Biochemist: The target is isoform 2 of spermatogenesis associated 6-like protein, from Boreoeutheria.

Its sequence is: MPLEVVVELQIRAISCPGVFLPGKQDVYLGVYLMNQYLETNSFPSAFPIMIQESMRFEKVFESAVDPGAVVDLLESFLARFELIQLVPPVWDELAYYEENTRDFLFPEPKLTPSHPRRCREVLMKTALGFPGIAPKIEFSTRTAIRECVFLHRNRFLVDSKSWLL

The starting minibinder is: NDSPVSEAQREQRASLLRGPMLAALERENGRPTDEIFRIWFEKKLAGIDNRRMREYLRRVFDRLLAEARAEYEERRRQ

Computed backbone of the complex, before any changes:
Amino acid sequence: MPLEVVVELQIRAISCPGVFLPGKQDVYLGVYLMNQYLETNSFPSAFPIMIQESMRFEKVFESAVDPGAVVDLLESFLARFELIQLVPPVWDELAYYEENTRDFLFPEPKLTPSHPRRCREVLMKTALGFPGIAPKIEFSTRTAIRECVFLHRNRFLVDSKSWLL
Amino acid sequence: NDSPVSEAQREQRASLLRGPMLAALERENGRPTDEIFRIWFEKKLAGIDNRRMREYLRRVFDRLLAEARAEYEERRRQ
């Protein structure tokens, strides 16, 4: 039975206290997840960068037998944020964060869910010459794994099982 | 001589560049030239000391750029 993974990624902000970027060109965040790539809009190059955007990633795993198998397969996929400055004619990477998609989507459980938004923060790694401390990205994810059935070359989502993780 | 695992990992990483190239084409309405993409790509090769691996990855890059341009043109028709 094919299974579909659906990820809603909410990106709130990128903070970097006390750091002033030398370039005035706009910045944006590139996001890789499950072999897909999406970008945020561009923003002024001043921290904090208040992004407040959502992204949706979907992938069908045709050969997975259960959600556990899907989670295992996700380890082979990259999850990556790139902070990019739009310096025409090129695109400079200022900082990045990466890990495998399994660990990115299923981190250790939070012990204090007083903030039900499932917010997380990660420190980025900086490019050579970055002018200060590492930037921090605040974001949240919501992941669902659900059964998916193909009938006559058409895909139908079967409303039989969903795993909200 | 690089190990097979290291070579496969580098090619897998290079294939990720298709997404950013397509995004750049869409953002800039097709204006980025092949030379602009090569400048960008060469920065990513700078940490790779193996000359044969760099030459291989340049061929992979050329294929990926062609694929990104073809997909960009397909999306414009729709």
């Amino acid at each position: 039975m094919p299974l579909e993974v659906v990820v809603e990624l909410q990106i709130r902000a990128i903070s970097c206290p006390g750091v002033f970027l030398p370039g005035k060109q706009d910045v944006y965040l590139g996001v890789y997840l499950m072999n897909q790539y999406l970008e945020t809009n561009s923003f002024p190059s001043a921290f904090p960068i208040m992004i407040q955007e959502s992204m949706r990633f979907e992938k069908v795993f045709e050969s997975a037998v259960d959600p556990g198998a899907v989670v295992d397969l996700l380890e082979s996929f990259l999850a990556r944020f790139e902070l990019i400055q739009l310096v025409p004619p090129v695109w400079d990477e200022l900082a990045y964060y990466e890990e495998n998609t399994r660990d990115f989507l299923f981190p250790e459980p939070k012990l204090t869910p007083s903030h039900p938004r499932r917010c997380r923060e990660v420190l980025m790694k900086t490019a050579l010459g970055f002018p200060g401390i590492a930037p921090k990205i605040e974001f949240s994810t919501r992941t669902a794994i659900r059964e998916c059935v193909f009938l006559h070359r058409n895909r139908f989502l079967v409303d039989s099982k969903s795993w909200l993780l | 001589n690089d190990s097979p695992v290291s070579e496969a990992q580098r090619e897998q990483r290079a294939s990720l560049l298709r997404g950013p190239m397509l995004a750049a084409l869409e953002r800039e309405n097709g204006r980025p030239t092949d030379e602009i993409f090569r400048i960008w790509f060469e920065k990513k090769l700078a940490g790779i000391d193996n000359r044969r691996m760099r030459e291989y990855l340049r061929r992979v890059f050329d294929r990926l750029l062609a694929e990104a341009r073809a997909e960009y043109e397909e999306r414009r028709r729709q």

Every structure and binding effect we discuss is predicted by computation, not measured.

What happens with R27→F, in the binder's first helix?

Structural biologist: R27 forms a salt bridge with target E39, and both hydrogen-bonds to and lies against target Y28. The mutation is predicted to be severely damaging, so the starting design stays. The candidate has no reliable bound arrangement to inspect, but a phenyl ring offers neither charge nor hydrogen-bond donors, which probably matters here.

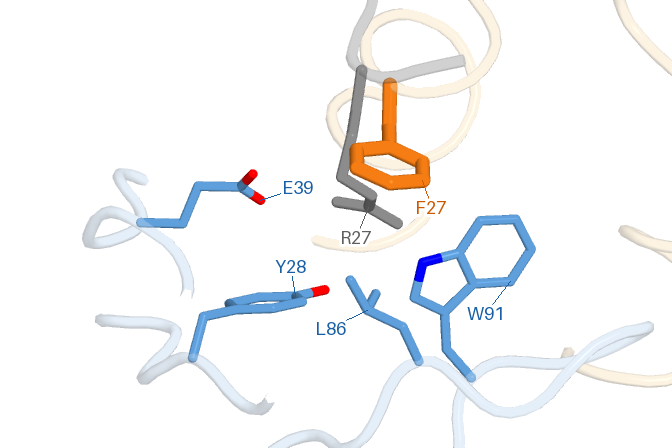
Binder R27→F near target Y28, E39, L86 and W91, with the old side chain gray, the new one orange and target residues blue. These views use one predicted model apiece and draw its polar contacts as dashes; the discussion ignores those that don't recur across predictions.

Biochemist: And F37→V, in the second helix?

Structural biologist: F37 rests against target W91. This mutation is predicted to be advantageous, and the candidate becomes the incumbent, the design to beat and build on. V37 only grazes W91, and binder I36 loses its contact with that ring. Perhaps the smaller side chain relieves crowding, though the contacts alone don't explain the gain.

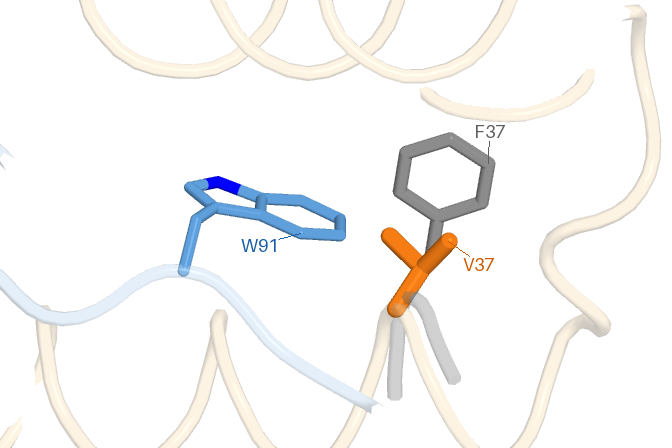
Binder F37→V beside target W91.

Biochemist: What about Q12→A, in the first helix?

Structural biologist: Q12 hydrogen-bonds to the backbone of target S76 and touches target F77. Alanine is predicted to be tolerated, with essentially no change, and the incumbent stays. A12 meets target L78 instead, so a small nonpolar contact may offset what is lost.

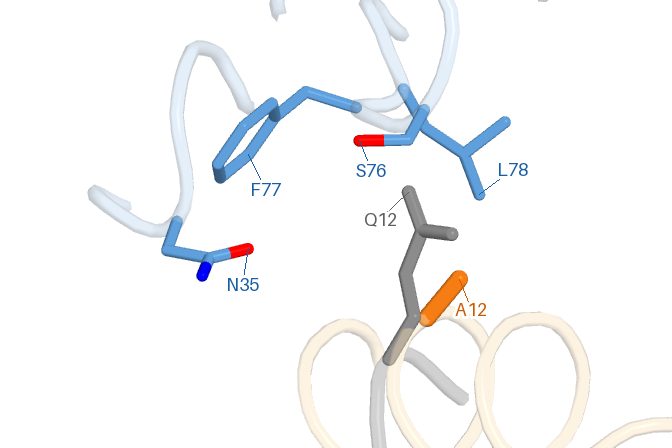
Binder Q12→A with target N35, S76, F77 and L78.

Biochemist: Next door, how does R13→L fare?

Structural biologist: R13 makes a salt bridge with target E98, while sitting near the positive charge of target R80. Leucine is predicted to be damaging and is not kept. It finds no lasting contact with the target, suggesting that the salt bridge is worth more than relief from the repulsion.

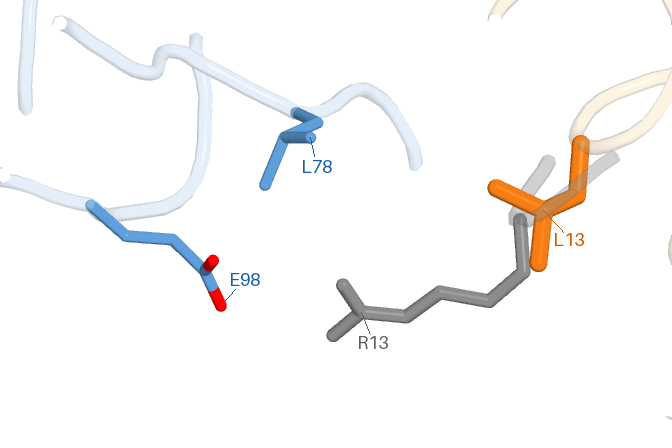
Binder R13→L with target L78 and E98.

Biochemist: There is a proline within the first helix. What does P20→M do?

Structural biologist: P20 sits against target Y32 and Y37. On this incumbent, methionine is predicted to be strongly damaging, so proline stays. M20 retains Y37 but trades Y32 for target E82, while binder K44 no longer lies near target R80. The longer side chain may disturb how this particular design sits on the tyrosines.

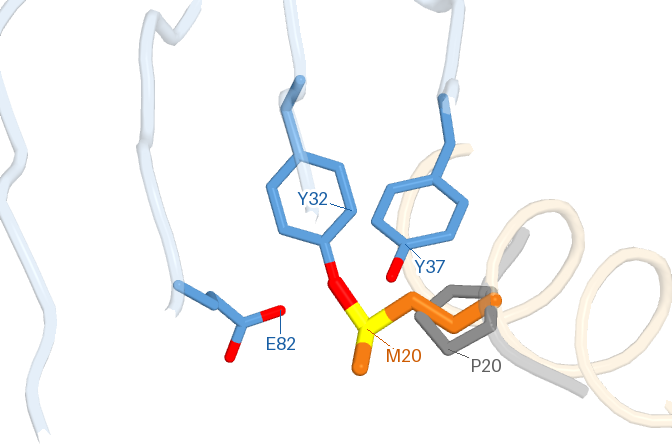
Binder P20→M with target Y32, Y37 and E82.

Biochemist: And an aromatic ring there, P20→F?

Structural biologist: It replaces the same proline against target Y32 and Y37, and is also predicted to be severely damaging. The incumbent stands. No dependable complex emerges, so it is only a guess that the rigid ring is hard to accommodate.

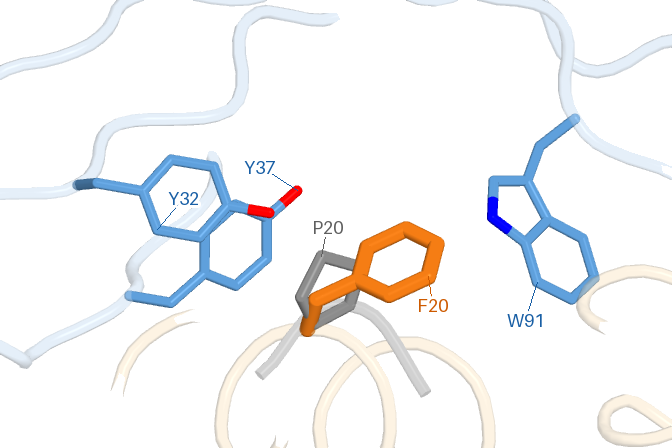
Binder P20→F laid onto the incumbent's pose, with target Y32, Y37 and W91.

Biochemist: What about A23→G, a turn further along?

Structural biologist: A23 touches target Y37 and E39. Glycine is predicted to be tolerated, leaving the candidate level with the incumbent, which stays. G23 just brushes E39, and target Y32 gains a contact with binder S15 while losing one with binder P20. Those shifts may roughly cancel.

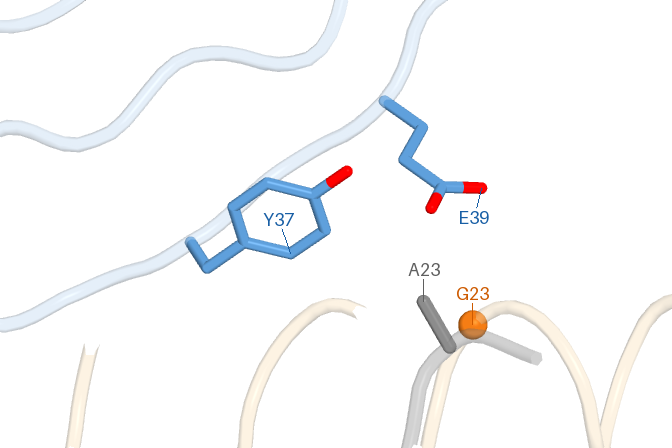
Binder A23→G with target Y37 and E39.

Biochemist: How does R27→H do?

Structural biologist: In the incumbent, R27 pairs with target E39, hydrogen-bonds to target Y28, and lies against Y28 and target L86. The prediction is that histidine is highly damaging, and it is dropped. Of those contacts H27 keeps only L86, although binder Q12 picks up target L78. Shorter and mostly uncharged, histidine probably cannot supply arginine's polar interactions.

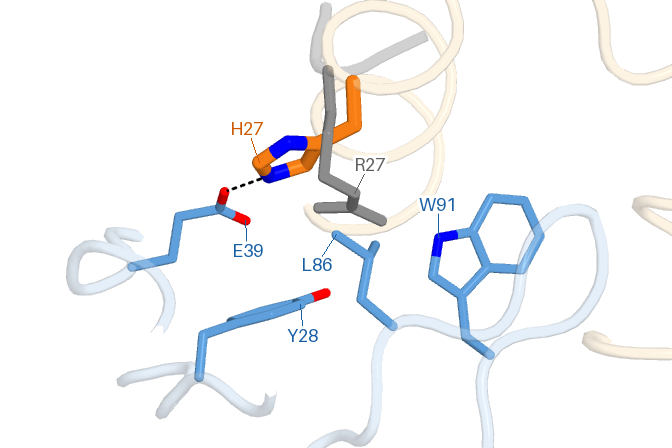
Binder R27→H with target Y28, E39, L86 and W91.

Biochemist: What happens when S15→N, K44→R and E74→R come together?

Structural biologist: S15, in the first helix, skims target Y32 and N35. K44, in the second, forms salt bridges with target E82 and E93, near target R80. E74, in the third, has no persistent target contact. The combination is predicted to be advantageous, and all three mutations enter the incumbent.

R44 keeps both salt bridges and now lies against R80 despite their like charges. N15 still only skims its neighbors, and R74 stays off the target. Binder Q12 gains target L78, and binder I36 gains target V90. Arginine's broad charged group may suit the two glutamates, but no single mutation can take the credit.

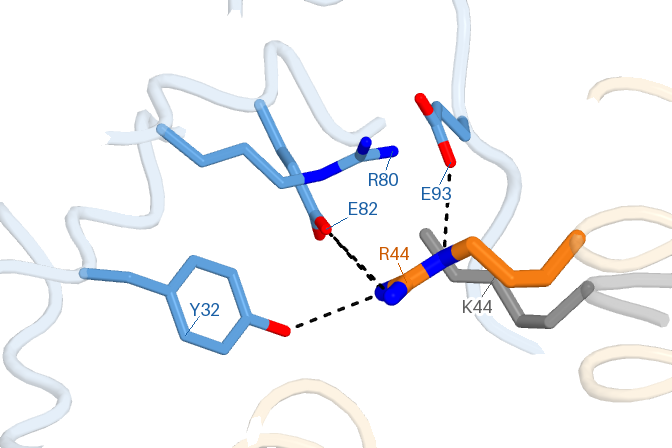
Binder K44→R with target Y32, R80, E82 and E93.

Biochemist: And Q12→T, L16→I and A24→T together, all in the first helix?

Structural biologist: Q12 hydrogen-bonds to the backbone of target S76 and touches target L78. L16 nestles against target Y32, L78 and R80, with its backbone hydrogen-bonded to Y32. A24 meets target W91. This candidate is predicted to be severely damaging to binding and is set aside.

T12 loses the hydrogen bond, I16 loses R80, and T24 retains W91. In the binder's second helix, I36, V37 and R44 lose their packing with target V90, W91 and R80 respectively, while K43 gains V90. All three new residues are beta-branched, which could strain the helix or its fit, but their effects cannot be separated.

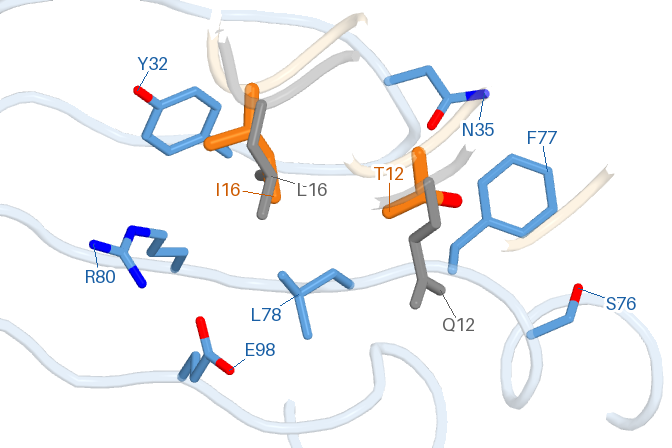
Binder L16→I and Q12→T with target residues including Y32, S76, L78 and R80.

Biochemist: What does the charge reversal R63→E do?

Structural biologist: R63 is in the third helix and makes no sustained contact with the target. Glutamate is predicted to be advantageous and is carried forward. E63 also stays clear of the target, but binder Q12 rearranges. It gives up its bond to target S76 and its packing against target L78, and instead touches target F77 and hydrogen-bonds to target N35 and the L78 backbone. An indirect effect of charge is possible, but no direct contact explains the result.

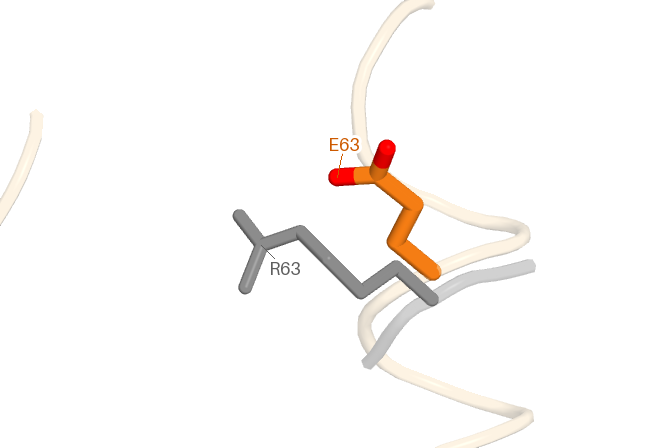
Binder R63→E, with no target residue close enough to draw.

Biochemist: What about R27→N?

Structural biologist: R27 still has its salt bridge to target E39, its hydrogen bond to target Y28, and its packing with Y28 and target L86. Asparagine is predicted to be strongly damaging, so arginine remains. N27 manages only a hydrogen bond to E39. A little packing appears elsewhere, but binder Q12 loses its hydrogen bonds and binder K43 loses one to the backbone of target E93. Taken with phenylalanine and histidine, this suggests the site wants both reach and positive charge.

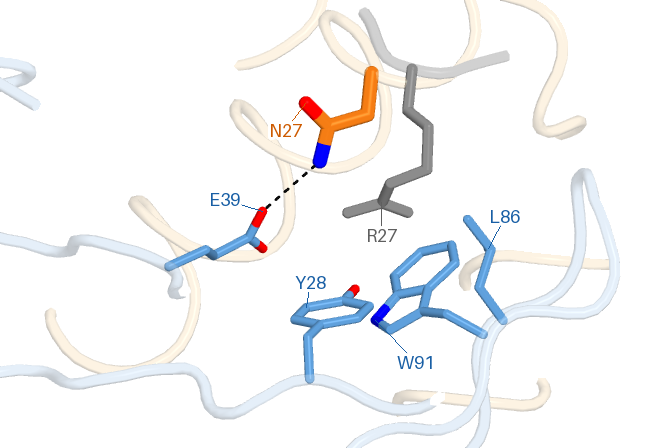
Binder R27→N with target Y28, E39, L86 and W91.

Biochemist: And N15→I?

Structural biologist: N15 now rests on target Y32. Isoleucine is predicted to be highly damaging, and the incumbent holds. I15 touches both Y32 and target N35, while binder K43 loses its hydrogen bond to the backbone of target E93. A branched, nonpolar side chain may suit this partly polar spot less well than serine or asparagine, though the local contacts don't account for so large a drop.

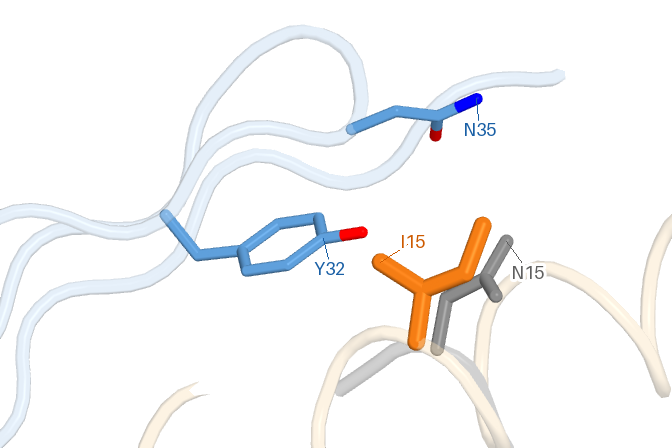
Binder N15→I with target Y32 and N35.

Biochemist: How does P20→M fare on the current incumbent?

Structural biologist: Here P20 touches only target Y37. The mutation is predicted to be advantageous, and this candidate becomes the incumbent. M20 keeps Y37, while binder Q12 gains a hydrogen bond to target Y32 and packing with Y32 and target L78. Binder R27 loses its packing with target Y28 and L86, as does binder I36 with target V90.

The same mutation thus has opposite predicted effects on designs that differ by S15→N, K44→R, R63→E and E74→R. One possible reason is that proline here has no Y32 contact to lose.

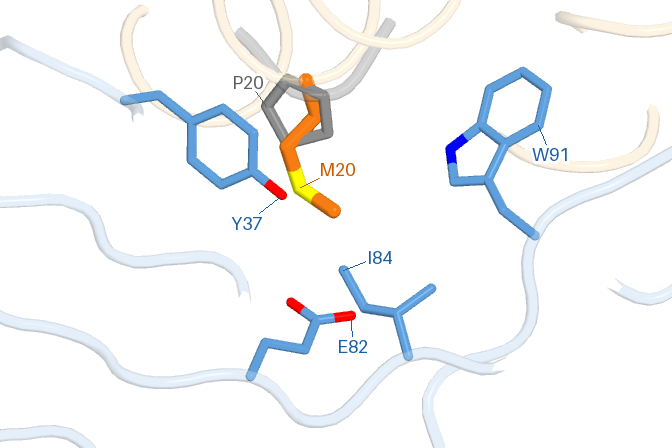
Binder P20→M with target Y37, E82, I84 and W91.

Biochemist: What about R13→I?

Structural biologist: R13 still pairs with target E98, close to target R80. Isoleucine is predicted to be severely damaging and is discarded. The candidate cannot be placed on the target with confidence. As with leucine, removing the charged partner of E98 is a likely cause, and beta-branching may add to the cost.

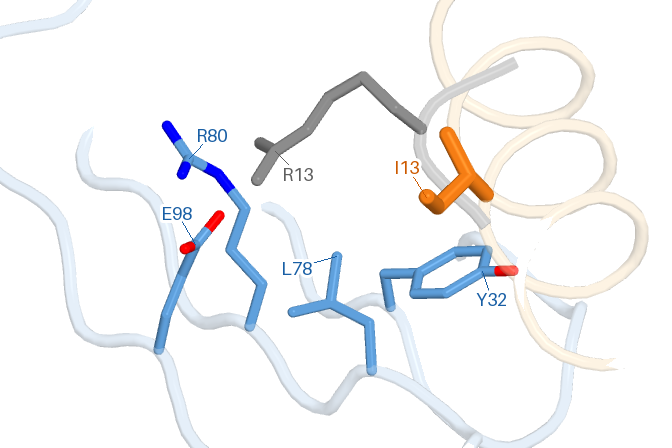
Binder R13→I laid onto the incumbent's pose, with target Y32, L78, R80 and E98.

Biochemist: Which design comes out best overall?

Structural biologist: The one carrying S15→N, P20→M, F37→V, K44→R, R63→E and E74→R. Together these are predicted to be highly advantageous over the start, with a confidently modelled interface.

Its sequence is: NDSPVSEAQREQRANLLRGMMLAALERENGRPTDEIVRIWFEKRLAGIDNRRMREYLRRVFDELLAEARAEYERRRRQ

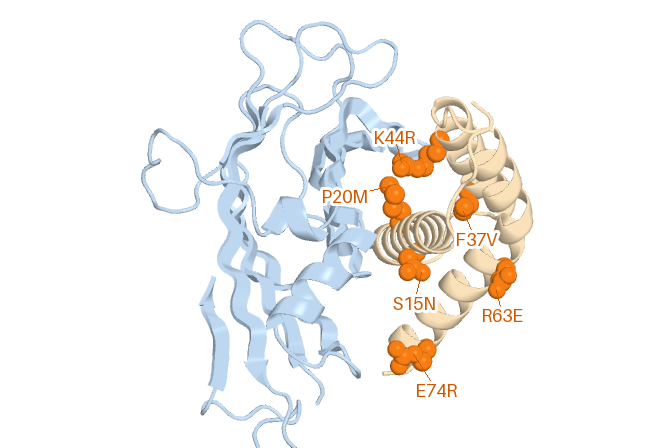
The whole final complex, with the target pale blue, the binder pale orange and side chains that differ from the start as orange spheres.

Biochemist: So what does this target want from a binder?

Structural biologist: The predictions favor long, positive side chains facing its acidic residues. The clearest cases are binder R27, reaching target E39 and Y28, and binder R13, paired with target E98. Binder K43 and R44 add salt bridges to target D92, E82 and E93, though neither is tested alone.

Nonpolar packing supplies much of the rest. Binder L16, M20 and A23 cover the patch around target Y32 and Y37, while binder A24, I36, I39 and W40 cover target P89, V90 and W91. Binder Q12 adds hydrogen bonds, although alanine is tolerated there in an earlier design, as is glycine at 23.

On the binder, the predictions favor valine over phenylalanine at 37, asparagine over isoleucine at 15, and glutamate over arginine at 63, away from the interface. They argue against replacing R13 or R27, putting phenylalanine at 20, or introducing beta-branched residues at 12, 16 and 24 together. Methionine at 20 is favored only in the later design, so that position has to be judged alongside the rest of the sequence.